# Mutations in a minibinder against a SocA-like Panacea domain protein

The target was an antitoxin SocA-like Panacea domain-containing protein, and the sequence used may represent only one domain of it.

Target sequence: MREIADMIIQRANQTDTPVTNLQLQKVMYFLLAFMTNGADGQYKERARRIFEEGNLQAWPYGPVDKATYEKYKKFKDKPIIDENIDVYNIEIDDTLRGWIDELLKINVFNLVRLSHTHDFWKKNEQNIRNGMRPNYSFEDLEGIV

Starting sequence of the 93-residue minibinder: SKANLTPEEREETKEEIVELKGQIKEAKEEIKKLKKQLKKAKALVEEWEKAGDDPEMLKEHKKMLEFLENILLFAYAILTDAKARLAEAKAML

Predicted complex (target, then binder):
Amino acid sequence: MREIADMIIQRANQTDTPVTNLQLQKVMYFLLAFMTNGADGQYKERARRIFEEGNLQAWPYGPVDKATYEKYKKFKDKPIIDENIDVYNIEIDDTLRGWIDELLKINVFNLVRLSHTHDFWKKNEQNIRNGMRPNYSFEDLEGIV
Amino acid sequence: SKANLTPEEREETKEEIVELKGQIKEAKEEIKKLKKQLKKAKALVEEWEKAGDDPEMLKEHKKMLEFLENILLFAYAILTDAKARLAEAKAML
């Protein structure tokens, strides 16, 4: 999940589009969904590796990767500032850039609400309201976009 | 019931009305932004359909278009719900 967070932050820096931790978590989820469900399958194995290196959990405000959330929680509701991201060129093609750019334009709470309609979050809604944070599987990302 | 709010309940209802009016304004602004984004996504799908030389890229643009259409539906649902709640709150006064 760290790689996809770095992609989003680097692209946000390049386009002067501020991104908050909440927005980062939602855009990470949906970018991973587009990578998993791409028409030619080109990004699916990369998406699987990114997912497996993370800990994607269902929270009250939708999907969260625990490690990247903890890294950026110090910014609270303010834009993330991470100048270290711009040191390395992350492998991002025009398709990935296009997905990131479109997702960053969307109001974060609309992304939250859409994520609540996905089967895994819906199935676990009662558990989440009771304070549980169940883990997504990679298969839970299939067919959501 | 609608007719006999306490002074405290009446003040709480007035505060709710202010909040709902703000939510409606924000929802309308978001819908306007999404419609602009959607118009561009539709134009891009039409461009790729006309070119006809990359059916996989066309499918990707159609997926983004469908995703944005779903987001717009949620934005309208939020607006409709806020308007209904506003009407209910006004009726209690």

The site on the target was mostly helical. It combined hydrophobic residues (Phe30, Phe34, Trp99, Leu103, Ile106, Leu111 and Leu114) with polar and charged ones (Glu102, Lys105, Asn107, Asn110 and Arg113). The binder faced it mainly with helix 2, with further contacts from helix 1.

All structures and outcomes here were predicted, and none came from a binding measurement. In each round a script mutated the template, meaning the best design so far, and the variant was ranked against it. Mutations were carried forward only when a variant became the new template.

1. Ala77Asp placed a negative charge at a helix 2 position that had no steady contact with the target. In silico, the variant performed on a par with the template, and Ala77 stayed. The aspartate only grazed the target's Arg113, probably too loosely for the opposite charges to count for much.

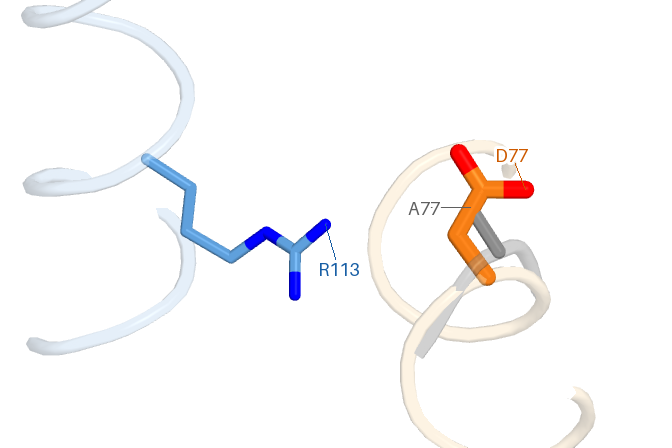
Ala77Asp beside target Arg113, with the old side chain in gray, the new one in orange and the target in blue, as in all close-ups. Only one of the repeated predictions is pictured each time, with dashes for its possible hydrogen bonds; a bond that most other predictions lack is treated as absent in the text.

2. Glu60Arg reversed a charge on helix 2. The glutamate had rested against the target's Gly38 and Ala39, hydrogen bonding to the Ala39 backbone while lying near the like charge of Asp40. The variant outperformed the template in silico and replaced it. Arg60 formed a salt bridge with target Asp40, lay against Tyr43, Thr95 and Trp99, and hydrogen bonded to Thr95. Turning repulsion into attraction, together with arginine's longer reach, probably outweighed the loss of the binder's Lys59 and Lys63 contacts with target Ala39 and Asn37.

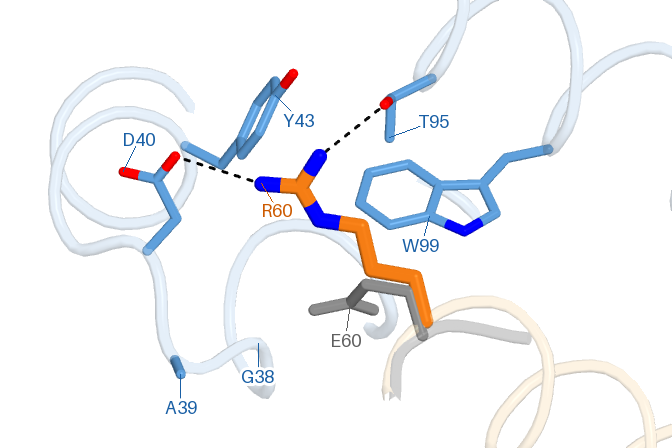
Glu60Arg with target Gly38, Ala39, Asp40, Tyr43, Thr95 and Trp99.

3. Gln37Asn and Phe74Tyr were made together. On helix 1, Gln37 had hydrogen bonded to the side chain and backbone of target Glu102 and touched Lys105; on helix 2, Phe74 had leaned on target Leu114 and Thr117. The pair underperformed by a wide margin in silico and was dropped. The complex could not be modelled with confidence. Asparagine may have been too short to reach Glu102, or the added hydroxyl may have crowded the target, but the two effects could not be separated.

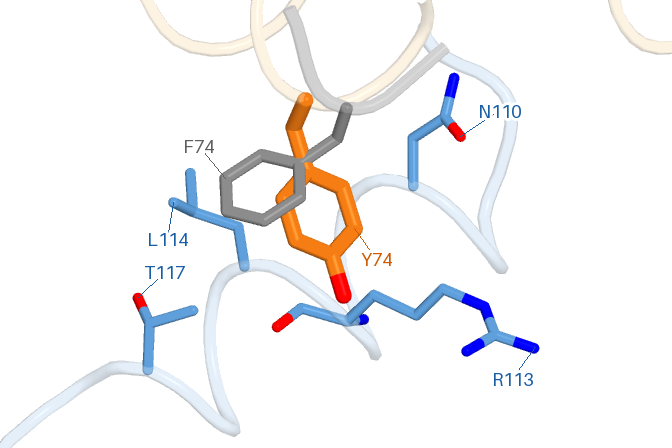
Phe74Tyr with target Asn110, Arg113, Leu114 and Thr117.

4. Met64Arg changed a helix 2 residue that sat against the target's Phe34, Trp99 and Glu102. The variant heavily underperformed in silico, so Met64 was kept. No reliable binding geometry emerged. A flexible, nonpolar methionine suits aromatic neighbours, and burying a charge among them probably cost more than the nearby Glu102 could repay.

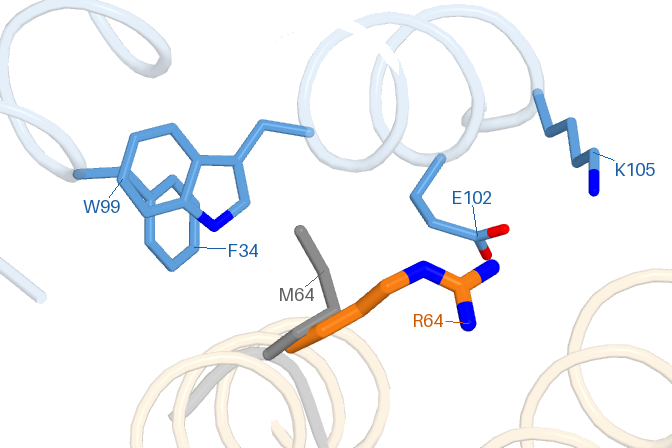
Met64Arg, overlaid on the template's pose, with target Phe34, Trp99, Glu102 and Lys105.

5. This round combined Met57Asn and Phe74Ala, both on helix 2. Met57 had only brushed target Thr95, whereas Phe74 had rested on target Leu114 and Thr117. In silico the double mutant far outperformed the template, and both mutations were carried forward. Asn57 made no steady contact, and Ala74 sat against target Arg113 and Leu114. The binder's Asn70, Ile71 and Ile78 gained contacts with target Leu114, Leu111 and Asn110, respectively. Meanwhile Arg60 lost its salt bridge and its hydrogen bond, and Phe67 lost touch with target Leu111. Removing the ring plausibly let helix 2 settle closer, although this round alone could not assign the gain to either mutation.

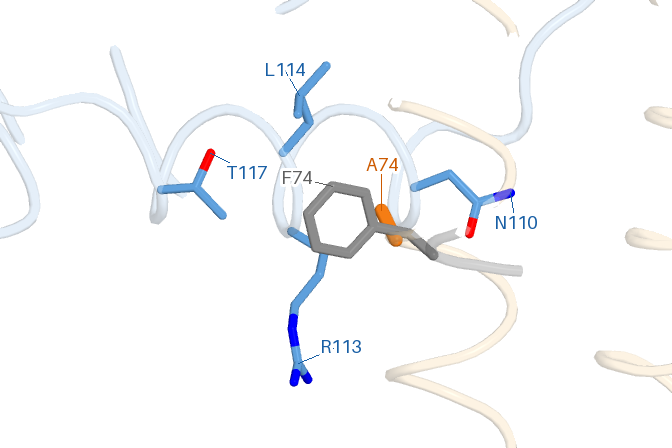
Phe74Ala with target Asn110, Arg113, Leu114 and Thr117.

6. Glu30Arg reversed the charge of a helix 1 residue that lay against Asn107 in a target loop. The result underperformed sharply in silico and was discarded. The binder could not be placed confidently, leaving no new contacts to read. A long, positive side chain may have been a poor fit beside this loop, with the target's Lys105 nearby.

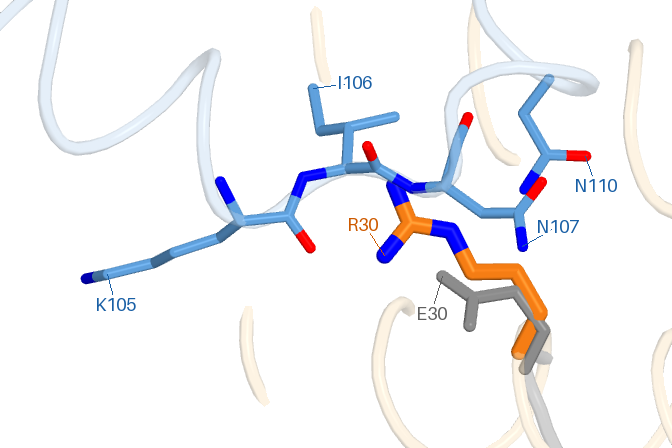
Glu30Arg, overlaid on the template's pose, with target Lys105, Ile106, Asn107 and Asn110.

7. Ala77Trp put a large ring where the alanine now just reached the target's Arg113. Variant and template came out about level in silico, and the template stood. Trp77 packed against Arg113, but the binder's Asp81 lost its salbridge to that same arginine. One interaction appeared to have been traded for another of similar worth.

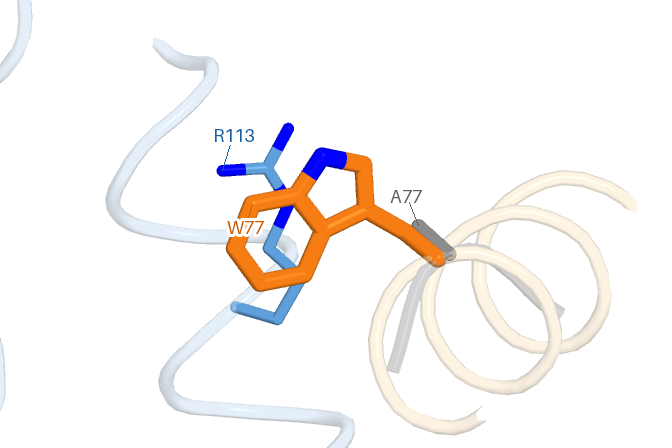
Ala77Trp beside target Arg113.

8. Glu56Asp and Leu68Val each shortened a helix 2 side chain. Glu56 had made only glancing contact with target Ala39, while Leu68 had pressed against target Ile106. This variant underperformed in silico and was not kept. Asp56 still skimmed Ala39, but Val68 had no steady target contact, and the binder's Gln37 came away from target Lys105. Valine's failure to reach Ile106 seemed the likelier cause, though neither mutation was tested alone.

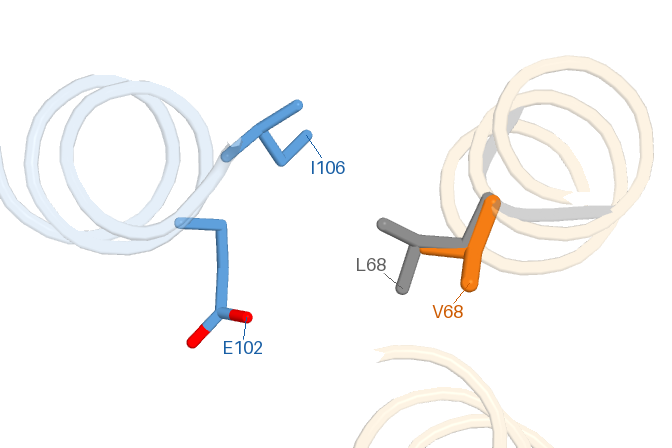
Leu68Val with target Glu102 and Ile106.

9. Ala74Trp replaced the methyl group that sat against the target's Arg113 and Leu114 with an indole ring. In silico it underperformed by a large margin, and Ala74 remained. Trp74 touched target Thr117 instead. The contacts that the binder's Asn70, Ile71 and Ile78 had gained in round 5 disappeared, while Phe67 regained target Leu111. This reversal suggested that bulk at position 74 propped the surrounding turns of helix 2 away from the target.

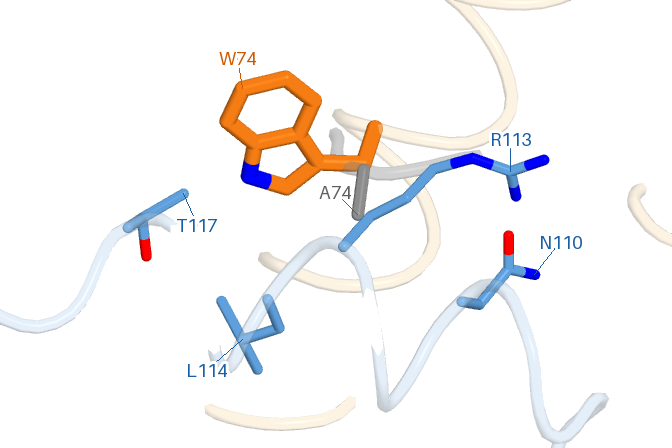
Ala74Trp with target Asn110, Arg113, Leu114 and Thr117.

10. Ile71Trp enlarged a helix 2 residue nestled among target Ile106, Asn110, Leu111 and Leu114. The template far outperformed this variant in silico and was retained. Trp71 contacted target Phe30, Ile106, Leu111 and Leu114, but with the binder in a different pose. The ring probably could not fit the original space, so accommodating it displaced the rest of the interface.

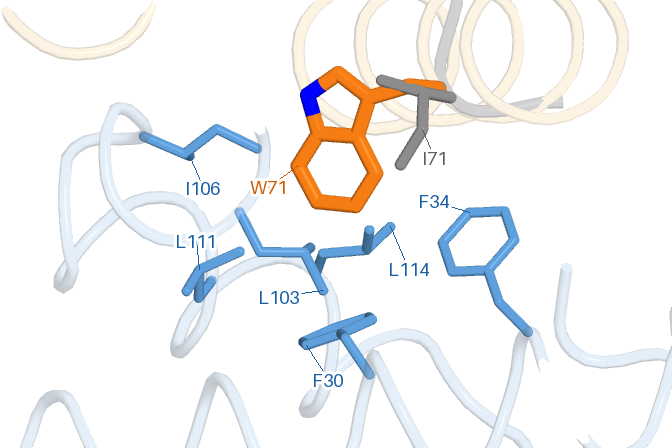
Ile71Trp, with the old binder overlaid on the variant's pose, among target Phe30, Phe34, Leu103, Ile106, Leu111 and Leu114.

11. Phe67Ser and Ile78Ser introduced small polar residues along helix 2. Phe67 had been surrounded by target Phe30, Phe34, Leu103, Ile106 and Leu114, and Ile78 had lain against target Asn110 and Arg113. Together they greatly underperformed in silico, and neither was kept. The prediction gave no trustworthy arrangement of the two proteins. Taking the phenyl ring out of the site's hydrophobic centre was a likely cause, but the share due to Ile78Ser was unknown.

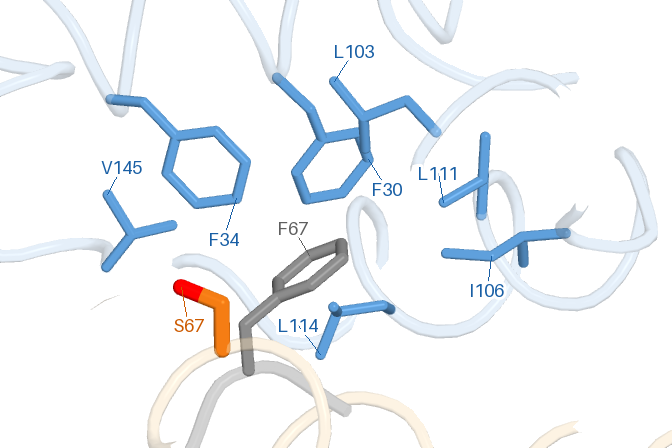
Phe67Ser with target Phe30, Phe34, Leu103, Ile106, Leu111, Leu114 and Val145.

12. Arg60Lys and Met64Lys were tested as a pair. In the template, Arg60 touched target Thr95 and Trp99, and Met64 touched target Phe34, Trp99 and Glu102. The variant underperformed severely in silico and was set aside, with no dependable model of the complex. As in round 4, a positive charge at position 64 may have been hard to bury beside the aromatic rings. A contribution from Arg60Lys could not be excluded.

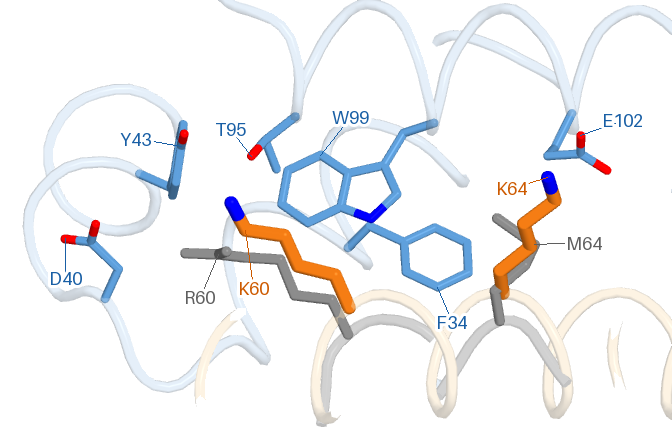
Met64Lys and Arg60Lys, overlaid on the template's pose, with target Phe34, Asp40, Tyr43, Thr95, Trp99 and Glu102.

13. Glu30Ser put a short, neutral side chain where the glutamate had rested on target Asn107. Outperforming the template in silico, this variant became the new one. Ser30 kept the Asn107 contact and hydrogen bonded to target Asn110. The binder's Glu26 also gained a hydrogen bond to Asn107, while Arg60 lost contact with target Thr95. A small hydroxyl side chain apparently suited these asparagines, whose amides both donate and accept hydrogen bonds, better than a long residue of either charge.

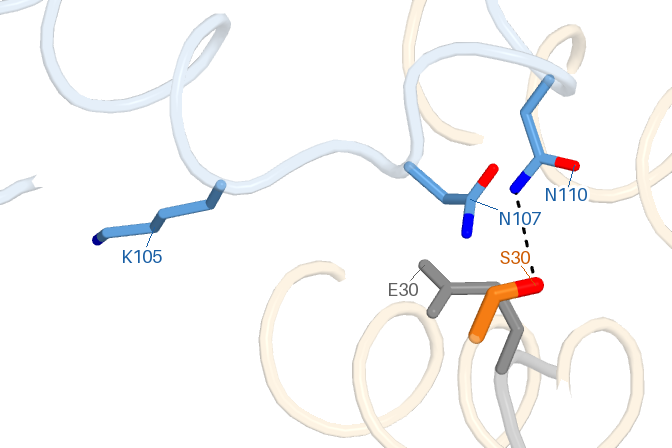
Glu30Ser with target Lys105, Asn107 and Asn110.

14. Ile71Thr brought a smaller, more polar residue to the position contacting target Ile106, Asn110, Leu111 and Leu114. It roughly matched the template in silico and was not adopted. Thr71 retained only the Ile106 contact. The contacts did not explain why so much packing could be lost at no evident cost.

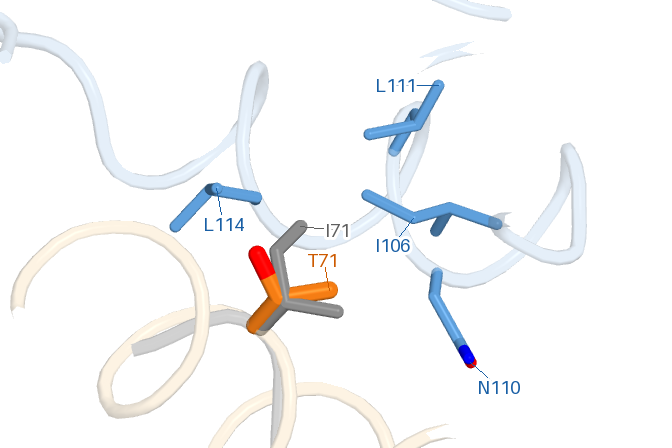
Ile71Thr with target Ile106, Asn110, Leu111 and Leu114.

15. Lys63Asn changed a helix 2 lysine that now lay against target Val145 and hydrogen bonded to its backbone. Performance in silico was essentially unchanged, so Lys63 stayed. Asn63 made only faint contact with target Phe34 and Asn37. The Val145 interaction probably contributed little, as is common for hydrogen bonds that compete with water.

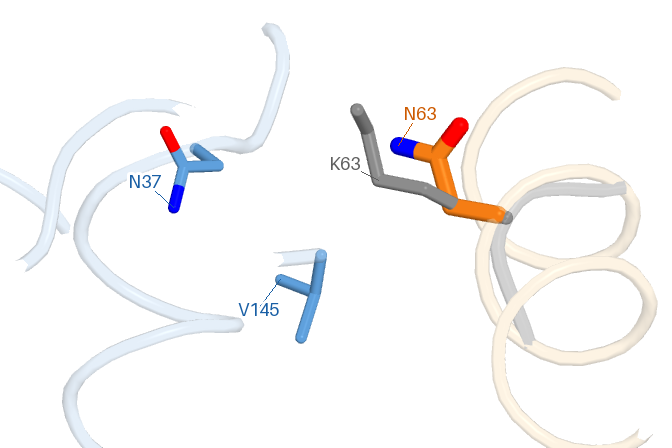
Lys63Asn with target Asn37 and Val145.

16. Lys63Asp reversed the charge of the same residue beside target Val145. The variant neither outperformed nor underperformed appreciably in silico, and the template was kept. Asp63 just grazed target Phe34 and Asn37, and the binder's Arg60 regained contact with target Thr95. With positive, neutral and negative residues ranking alike, position 63 appeared to be peripheral.

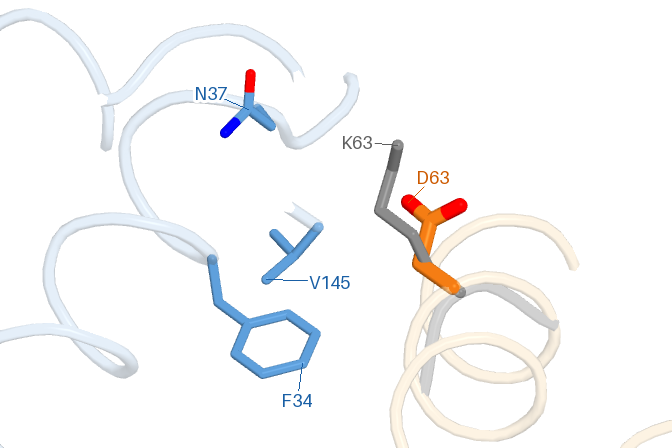
Lys63Asp with target Phe34, Asn37 and Val145.

17. Ala74Phe restored the starting residue at a position where alanine now touched target Arg113. It strongly underperformed in silico and was rejected. Phe74 returned to target Leu114 and Thr117. The binder's Lys59, Arg60 and Phe67 recovered their interactions with target Ala39, Asp40 and Leu111, respectively. However, Lys63 and Ile71 lost packing against target Val145 and Leu111, and Asp81 lost its salbridge to Arg113. This single mutation isolated position 74, supporting the inference that the smaller side chain had driven much of the gain in round 5.

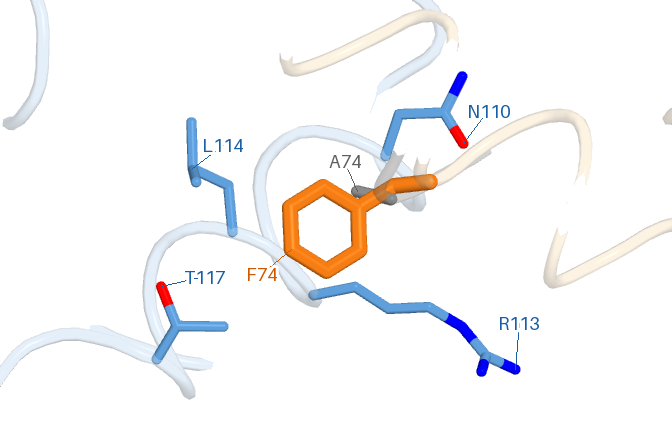
Ala74Phe with target Asn110, Arg113, Leu114 and Thr117.

18. Ile71Tyr introduced a phenol ring where isoleucine fitted among target Ile106, Asn110, Leu111 and Leu114. In silico the variant underperformed by a wide margin, and Ile71 was retained. Its position on the target could not be predicted with confidence. Taken with the tryptophan and threonine variants, this suggested that position 71 could accept a smaller residue but had no room for a large aromatic one.

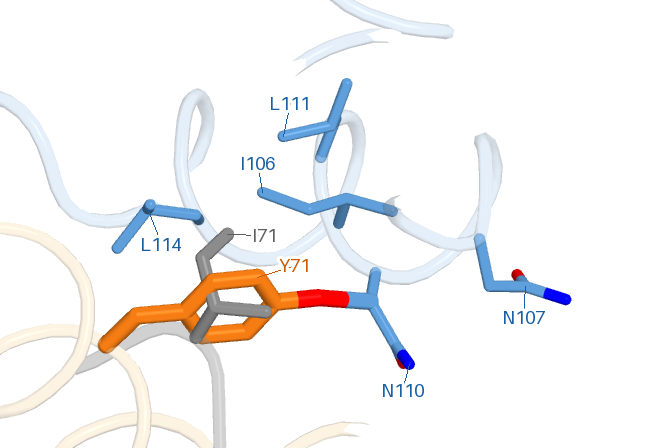
Ile71Tyr with target Ile106, Asn107, Asn110, Leu111 and Leu114.

19. Met64Tyr placed an aromatic residue where methionine contacted target Phe34, Trp99 and Glu102. The variant underperformed in silico and was not carried forward. Tyr64 kept Phe34 and Glu102 but lost Trp99, and the binder's Gln37 lost its hydrogen bonds to Glu102 and its contact with target Lys105. The binder's Glu56, Lys59 and Arg60 picked up contacts with target Asp40, Ala39 and Thr95. The rigid ring probably shifted the binder enough to pull Gln37 away, a loss the new contacts did not offset.

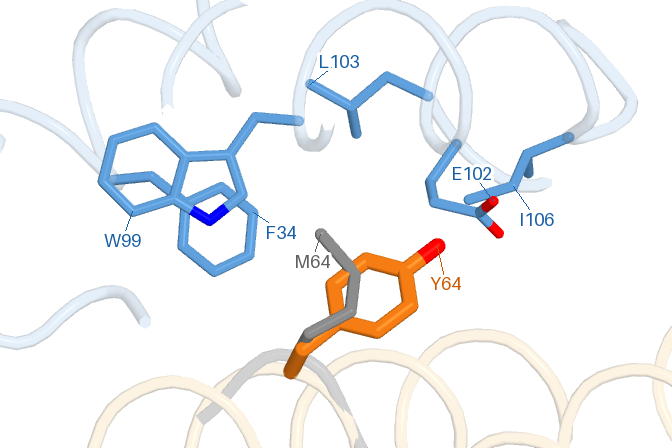
Met64Tyr with target Phe34, Trp99, Glu102, Leu103 and Ile106.

The best design overall was the template from round 13, which carried Glu30Ser, Met57Asn, Glu60Arg and Phe74Ala. It far outperformed the starting design in silico, and its interface was predicted with confidence.

Final sequence: SKANLTPEEREETKEEIVELKGQIKEAKESIKKLKKQLKKAKALVEEWEKAGDDPENLKRHKKMLEFLENILLAAYAILTDAKARLAEAKAML

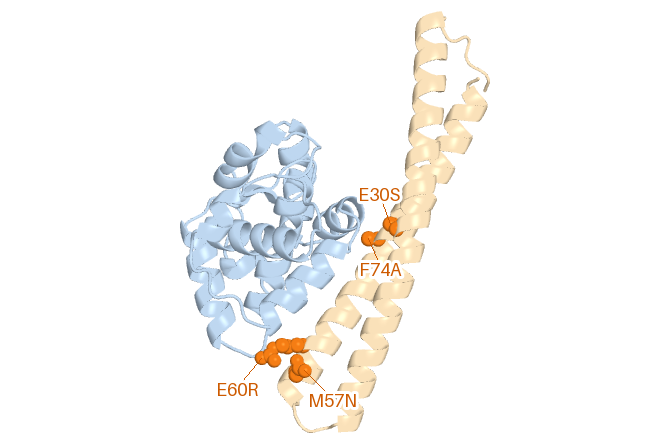
The whole final complex, with the target in pale blue, the binder in pale orange and the side chains that differ from the start as orange spheres.

For this target, the predictions favored a hydrophobic face on helix 2 with closely matched side-chain sizes. Phe67 sat at its centre, among target Phe30, Phe34, Leu103, Ile106 and Leu114, although it was never mutated alone. Around it, the preferred design had a flexible, uncharged Met64 against target Phe34 and Trp99, a Leu68 long enough to reach target Ile106, and a compact residue at 71, where isoleucine and threonine ranked alike. At position 74, alanine was strongly preferred over phenylalanine or tryptophan, apparently because it let the helix sit close.

At the edges, the predictions favored a small polar residue at binder position 30, facing target Asn107 and Asn110, and arginine over glutamate at 60, even though its salt bridge to target Asp40 did not persist. The final model also paired the binder's Glu26 with target Asn107, Gln37 with target Glu102, and Ile78 and Asp81 with target Arg113. Binder positions 63 and 77 tolerated every substitution tried. The predictions disfavored large aromatic residues at 71 and 74, a positive charge or tyrosine at 64, and arginine at 30. They also disfavored the double mutants that shortened Gln37, Leu68, or Phe67 and Ile78.